# Reading the interface of a minibinder for an SseB domain protein

The target is a bacterial SseB protein N-terminal domain-containing protein: MGFFSKIFKGPEVDRKKSDANAKKMRALFDQAVENGAGYRLIFGYTEDVSRFNYGFVHGSKTQIGNLLVGWKEEPQTIVVVPTVPDLSACGEPVYYRRAEILKAYRNKYPTDAFVIYPDKKGYIAINASDWIDEESLYVYVSQEEELAAFTDFFMNRFATK

The starting design is an 88-residue minibinder: MKFKLYLTDEEAVELALKIAEREDEKEKERQELIKQGKIKNNPPVFPGIQAIIFIFYPEEGKDTQKEVEVTVEIINGKVTIKKKEIKQ

Predicted starting complex, target first:
């Protein structure tokens, strides 16, 4: 699979850097999302893999997207705010409400992702892991506890059958 | 390209940059359609391309071209080469 489909691990987390980025994530999310303080928050990312063919040269490309992923229990909602690795800016939030989505499920193969189909026209596959030691491509943040909480929420309150 | 069986390292980097520029143009067009309300931003992406990693495979039916990985980063419209690896 692609270069960034692997679990990224380092020997020790830089707690100071992670804590600083967690604060930036919260500030940015609260700025972008109405009543943002009511949402719990993790870092997530997308990896959009596609193939290309230019004559006798072919291969694959992987496009990376950084996300602030917020959720709340009631109404069951996930809000995604696209951002950049250094958290210097963000785009517009996109809301996924459990009552409105077509389907959602966790896909463990080929990559471990939280998949949401808001309708028939498209989907998002959110990847998330504790921390990734590649700051130029991904937000550097340690989030083991919050990731576990999100996973529990997604699987038990958001996913469809 | 018709008279070449495989790329040099420099040619792979140059092709990756050209493809990355085309992807950036497509994303700008996509963002305009979102602004016009013609499509939704799904999946949500930050306006513009953040990073593209390229892996060039040996051409099918050709047995001499090496696998070349090129990582191209586009952040805030700035295109840079992050990494280049050659695999046997």
């Amino acid at each position: 699979m692609g270069f960034f489909s692997k679990i990224f691990k380092g020997p020790e987390v830089d707690r100071k850097k992670s804590d600083a980025n967690a604060k930036k994530m919260r500030a940015l999310f609260d700025q972008a999302v109405e009543n943002g303080a009511g949402y719990r928050l993790i870092f997530g990312y997308t990896e959009d893999v596609s193939r290309f063919n230019y004559g006798f040269v072919h291969g694959s490309k992987t496009q990376i997207g950084n996300l602030l992923v917020g959720w709340k229990e009631e109404p069951q909602t996930i809000v995604v705010v696209p951002t950049v690795p250094d958290l210097s800016a963000c785009g517009e939030p996109v809301y996924y409400r459990r009552a409105e989505i077509l389907k959602a499920y966790r896909n463990k193969y080929p990559t471990d992702a939280f998949v949401i189909y808001p309708d028939k026209k498209g989907y998002i596959a959110i990847n998330a892991s504790d921390w990734i030691d590649e700051e130029s491509l991904y937000v550097y943040v340690s989030q083991e506890e919050e990731l576990a909480a999100f996973t529990d929420f997604f699987m038990n309150r958001f996913a469809t059958k | 390209m018709k008279f070449k069986l495989y790329l040099t390292d420099e040619e792979a980097v140059e092709l990756a940059l050209k493809i990355a520029e085309r992807e950036d143009e497509k994303e700008k067009e996509r963002q305009e359609l979102i602004k016009q309300g013609k499509i939704k931003n799904n999946p949500p992406v930050f306006p513009g391309i953040q990073a593209i990693i390229f892996i060039f495979y040996p051409e099918e039916g050709k047995d001499t071209q090496k696998e070349v990985e090129v990582t191209v980063e586009i952040i805030n419209g700035k295109v840079t080469i992050k990494k280049k690896e050659i695999k046997q």

The site includes the target's strands between Phe52 and Leu67 and a hydrophobic patch around Val80, Pro82, Val94 and Ile124. The binder pairs its first strand with the target's backbone, sets its helix alongside, and lays a loop across the patch. All structures and outcomes here are model predictions, untested by experiment. Mutations always refer to the binder, and each variant is compared with the best design so far.

## The paired strand and the loop before it

Binder Phe54 rests against target Phe52 and Lys61, while binder Ile55 shares a backbone hydrogen bond with target Ser60. If F54W and I55L went in, would the complex be more or less stable?

Prediction: Much less stable. The variant has no reliable modelled placement. Tryptophan may be too bulky, or leucine less suited to the strand, but their effects cannot be separated.

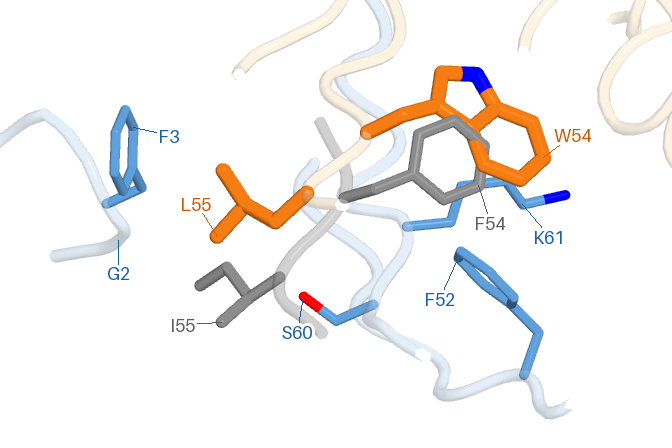
F54W and I55L near target Phe52, Ser60 and Lys61, with old side chains gray, new ones orange and target residues blue. Here and below, any dashes link polar atoms that lie close in one sampled model; only those that persist from model to model count as bonds in the text.

Binder Lys4 has no lasting target contact, and Lys40 forms a salt bridge with target Asp119. Do K4I and K40T together favour binding or disfavour it?

Prediction: They disfavour it. No bound arrangement emerges with confidence. Threonine cannot keep the salt bridge, which may matter, although K4I could also contribute.

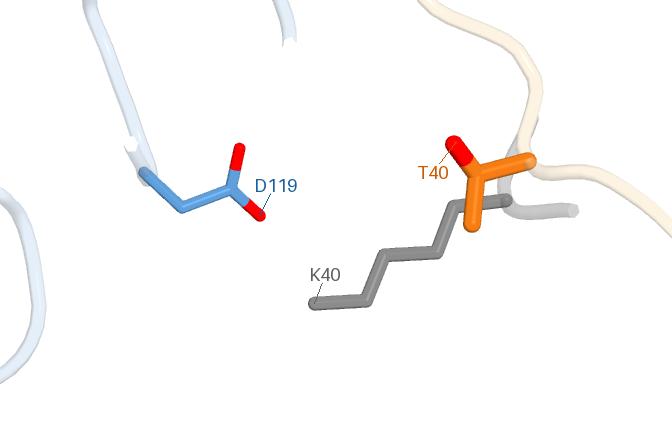
K40T beside target Asp119, with the variant laid onto the earlier design's pose.

Binder Pro43 lies against target Ile124. Is it true, as a colleague expects, that the P43R variant binds more poorly?

Prediction: No, it is modelled to bind far more strongly, and P43R is carried forward. Arg43 only grazes target Val94 and Tyr96, but binder Asn42 gains hydrogen bonds to target Tyr96 and Asp119, while binder Lys40 loses its salt bridge. The benefit may come from the loop settling differently.

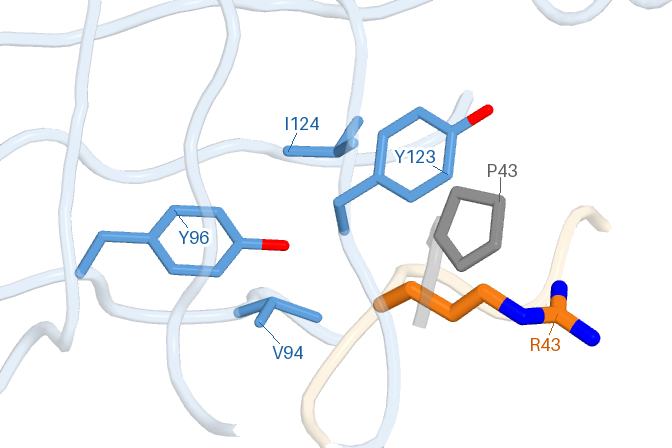
P43R among target Val94, Tyr96, Tyr123 and Ile124.

Binder Gln50 hydrogen-bonds to the backbone of target Thr83 and touches target Val84 and Pro85. Would Q50K make the complex more or less stable?

Prediction: Less stable. Lys50 bonds to target Gln63 instead, and binder Phe46 and Pro47 each lose a contact. A positive charge may sit poorly beside this largely nonpolar target loop.

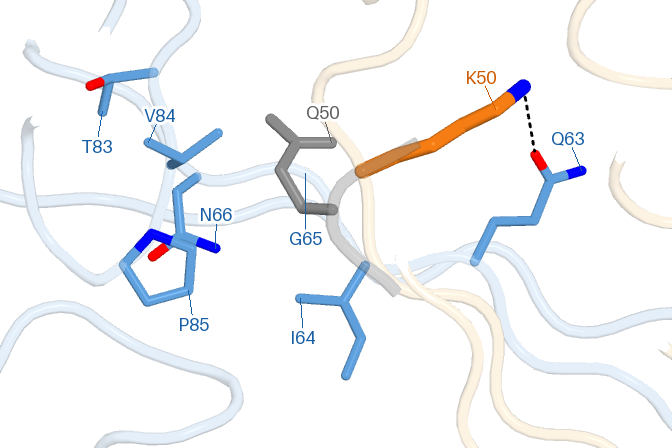
Q50K with target Gln63, Thr83, Val84 and Pro85.

Binder Arg43 brushes target Val94 and Tyr96, and binder Lys82 just reaches target Ser136. Does combining R43V and K82T favour binding or disfavour it?

Prediction: It strongly disfavours it. Val43 meets target Gly122, and Thr82 has no regular partner. Merely avoiding proline at position 43 may not be enough, though K82T clouds that inference.

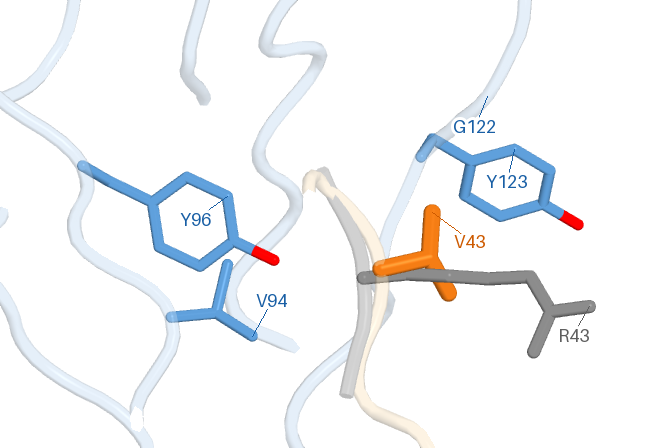
R43V near target Val94, Tyr96, Gly122 and Tyr123.

Binder Ala51 pairs through its backbone with target Ile64. Is a colleague right to expect weaker binding from A51E?

Prediction: Yes, computed binding is weaker. The backbone bond survives, but binder Pro47 parts from target Pro82 and Thr83. A larger, charged side chain near hydrophobic residues may disturb the fit.

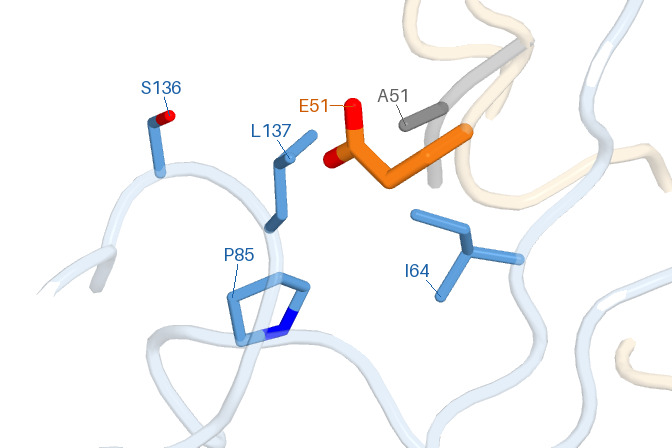
A51E with target Ile64, Pro85, Ser136 and Leu137.

Binder Phe54 sits against target Phe52 and Lys61. With F54A, would the complex be more or less stable?

Prediction: Much less stable. Ala54 makes no sustained contact, and the binder shifts on the target. The phenyl ring probably supplies packing that helps position the strand and that a methyl group cannot replace.

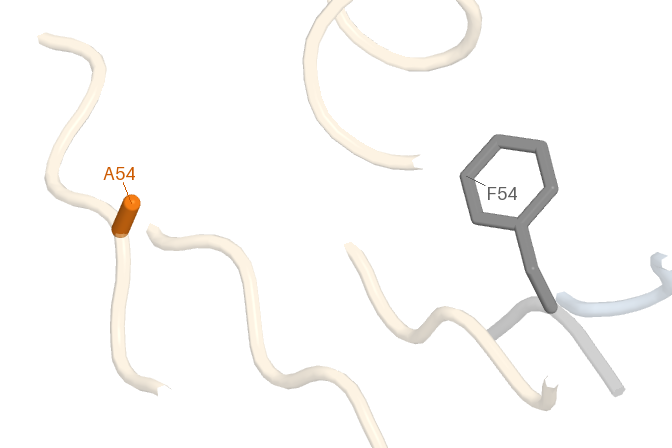
F54A, with the old binder laid onto the new pose and no target residue close enough to draw.

Binder Ile53 touches target Phe3 and Leu137 and pairs with target Thr62, while binder Glu60 has no consistent contact. Do I53V and E60H favour binding or disfavour it?

Prediction: They disfavour it. Val53 keeps the backbone bond and target Leu137 but loses target Phe3, and His60 remains unengaged. Valine's shorter reach is a plausible cause, though neither mutation is tried alone.

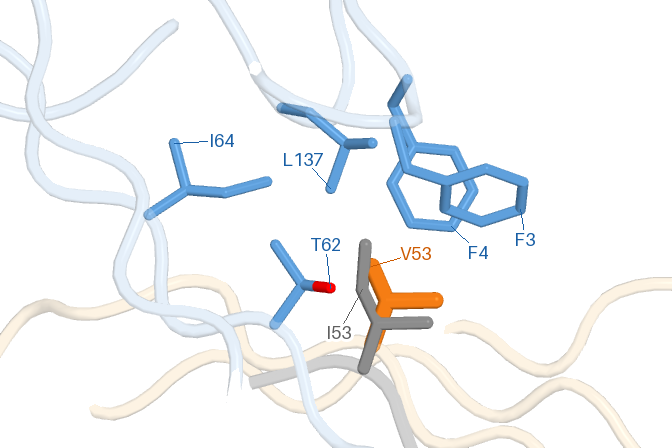
I53V among target Phe3, Thr62, Ile64 and Leu137.

## The loop over the hydrophobic patch

Binder Phe46 nestles against target Gly65, Asn66, Leu67 and Pro82, and binder Glu69 skims target Phe3. A colleague predicts poorer binding with F46I and E69D. Is that so?

Prediction: Yes, modelled binding is far poorer. The binder moves, Ile46 meets target Gln63, and Asp69 holds no contact. Isoleucine may be unable to cover the surface as the flat ring does, although E69D may share responsibility.

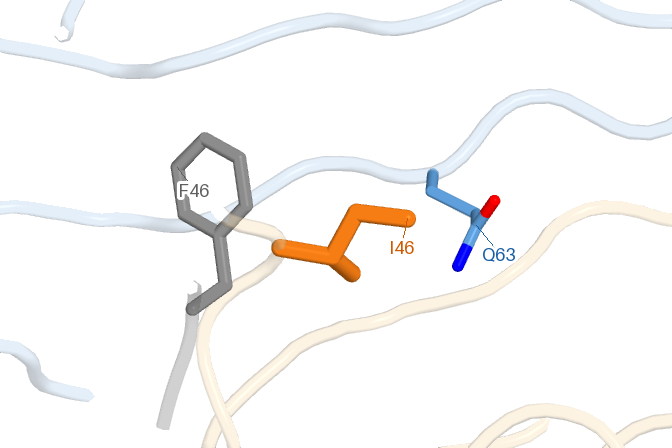
F46I beside target Gln63, with the old binder laid onto the new pose.

Binder Val45 lightly touches target Pro82 and Gly91. If V45Y went in, would the complex be more or less stable?

Prediction: Much less stable. Tyr45 makes the same faint contacts, while binder Pro47 loses target Ala89 and binder Gln50 loses target Pro85. The ring may unsettle the loop, but the contacts hardly explain so large a drop.

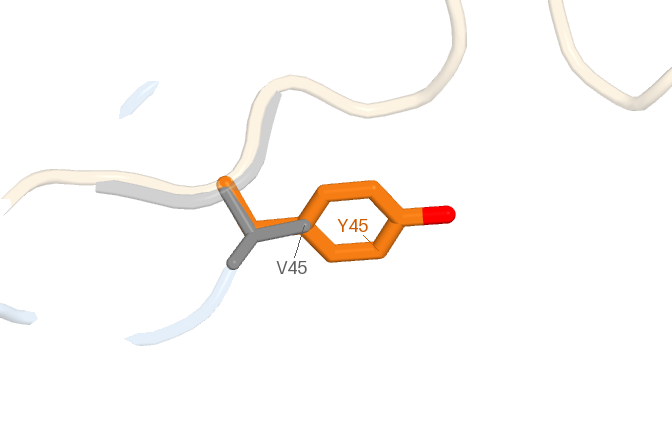
V45Y, with no target residue close enough to draw.

## The amino terminus, helix and neighbouring contacts

Binder Leu5 grazes target Phe56, and binder Gln31 grazes target Glu92. Do L5G and Q31A favour binding or disfavour it?

Prediction: They favour it, and both join P43R in the best design so far. Gly5 still just reaches target Phe56, and Ala31 has no lasting contact, so contacts do not explain the gain. Glycine's flexibility or alanine's preference for helices might help.

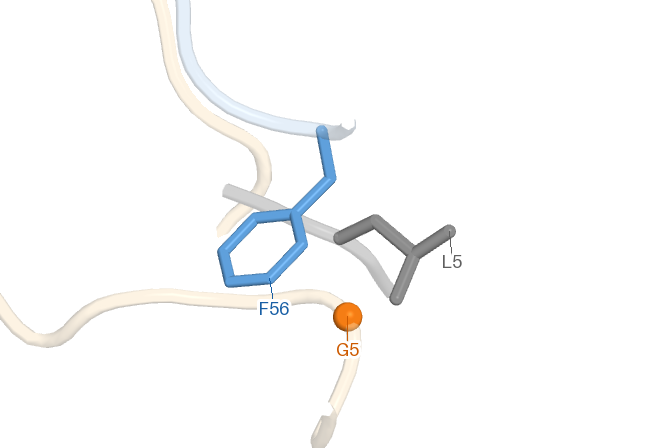
L5G beside target Phe56.

Binder Glu23 forms a salt bridge with target Lys61, and binder Pro44 sits among target Leu67, Val80, Pro82, Val94 and Ile124. Does E23L with P44L weaken binding, as a colleague expects?

Prediction: Yes, computed binding is much weaker. Both leucines touch the same partners as before, but the salt bridge disappears, and binder Asn42 loses target Tyr96 and Pro118. The missing charge, the loss of proline's rigidity, or both may be responsible.

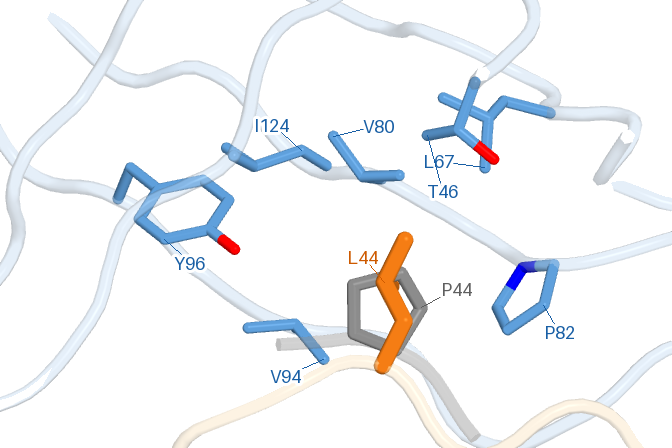
P44L among target Leu67, Val80, Pro82, Val94 and Ile124.

Binder Lys4 has no regular partner on the target. Would K4F leave the complex more or less stable?

Prediction: Less stable. The new ring only brushes target Phe56. Some contacts form elsewhere, but those with target Thr83 and Pro85 are lost by binder Pro47 and Gln50. This position may be too exposed for a hydrophobic residue, which would also fit the variant containing K4I.

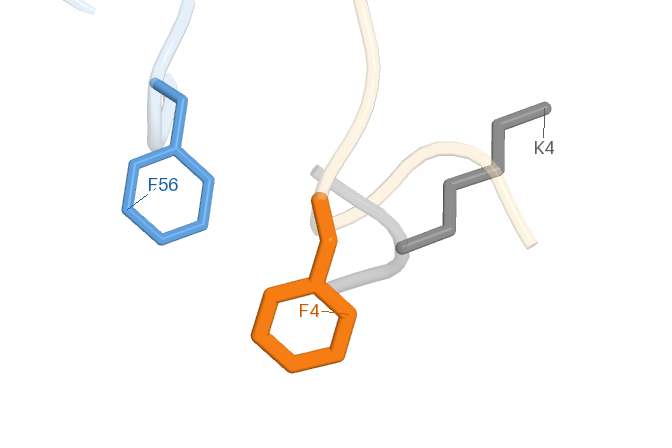
K4F beside target Phe56.

Binder Leu7 leans on target Phe56 and Val57, and binder Ile75 on target Val84. Do L7V and I75M favour binding or disfavour it?

Prediction: They disfavour it. Met75 keeps its partner, but Val7 reaches only target Val57. Leucine's extra length may matter, though an effect of methionine cannot be excluded.

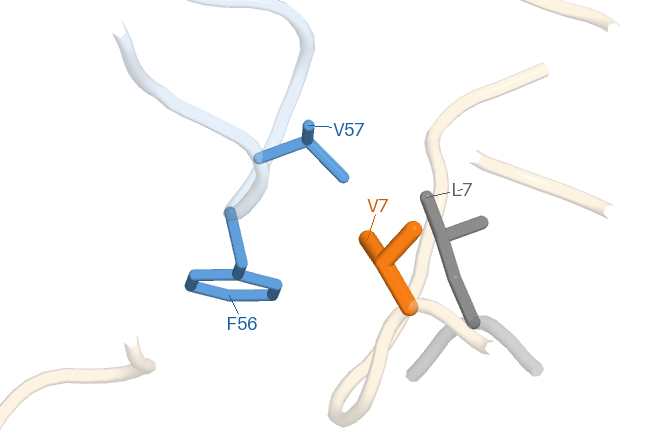
L7V with target Phe56 and Val57.

## The start of the paired strand

In the best design so far, the modelled strand pairing is offset from the original, so binder Gln50 shares a backbone bond with target Ile64 and touches target Pro85. Is a colleague right to expect poorer binding from Q50Y?

Prediction: No, modelled binding is comparable, and the mutation is not kept. Tyr50 lies against target Gln63, while other contacts come and go. The new packing may roughly compensate for what is lost.

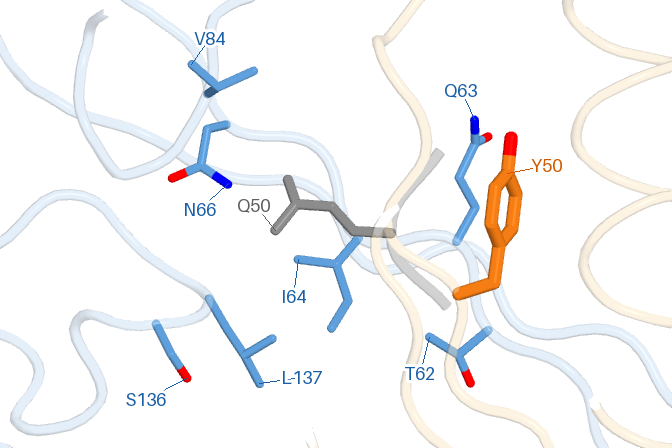
Q50Y near target Gln63, Ile64, Asn66 and Val84.

Binder Gln50 contacts target Ile64 and Pro85, while binder Ala51 skims target Lys61, Thr62 and Gln63. If Q50Y and A51N went in together, would the complex be more or less stable?

Prediction: About equally stable, and neither is kept. Tyr50 again meets target Gln63, and Asn51 pairs with the backbone of target Thr62. As Q50Y alone fares similarly, A51N seems to add little, perhaps because a backbone bond needs no particular side chain.

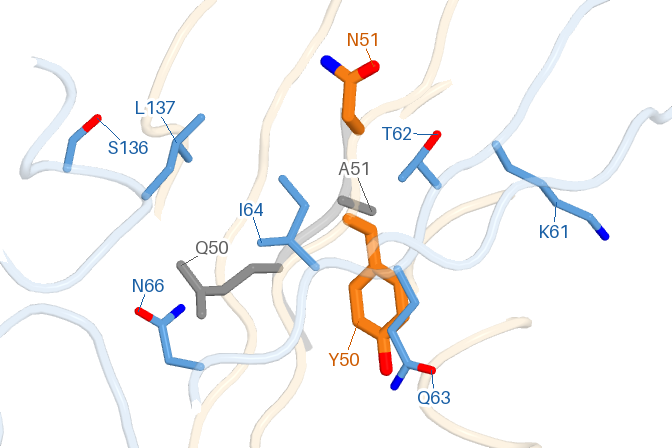
Q50Y and A51N with target Lys61, Thr62, Gln63 and Ile64.

## The whole interface

The best design overall carries L5G, Q31A and P43R, and is predicted to bind far better than the start: MKFKGYLTDEEAVELALKIAEREDEKEKERAELIKQGKIKNNRPVFPGIQAIIFIFYPEEGKDTQKEVEVTVEIINGKVTIKKKEIKQ

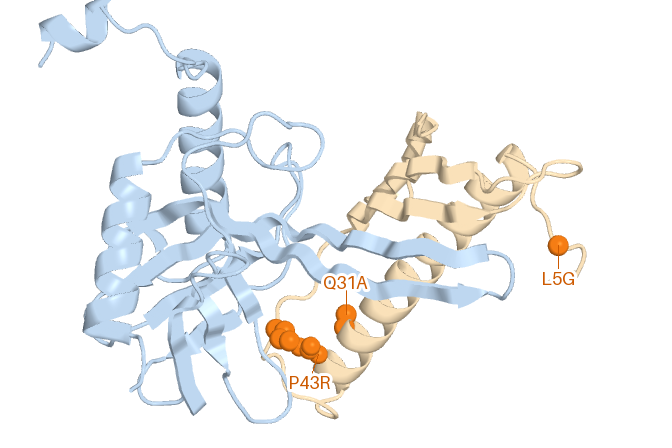
The final complex, with the target pale blue, the binder pale orange and side chains that differ from the start as orange spheres.

The predictions favour a binder strand whose residues 50, 52, 54 and 56 pair with the backbone of target Ile64, Thr62, Ser60 and His58. Phenylalanine is preferred at binder position 54, and possibly isoleucine at 53. Positions 50 and 51 tolerate the uncharged replacements tried, whereas lysine at 50 and glutamate at 51 fare worse.

In the binder's loop, they favour arginine at 43, the clearest single gain, with polar Asn42 bonding to target Tyr96 and Asp119. Binder Pro44, Phe46 and Pro47 cover the hydrophobic patch with their rings. Elsewhere, binder Leu7 spans target Phe56 and Val57, and acidic binder Glu23 meets target Lys61. Support for positions 7, 23, 44, 46 and 53 comes from paired mutations, and for 42 and 47 from contacts alone.

The predictions argue against removing the binder's ring at 54 or adding one at 4 or 45. Hydrophobic bulk appears useful only where the target offers a surface that fits it.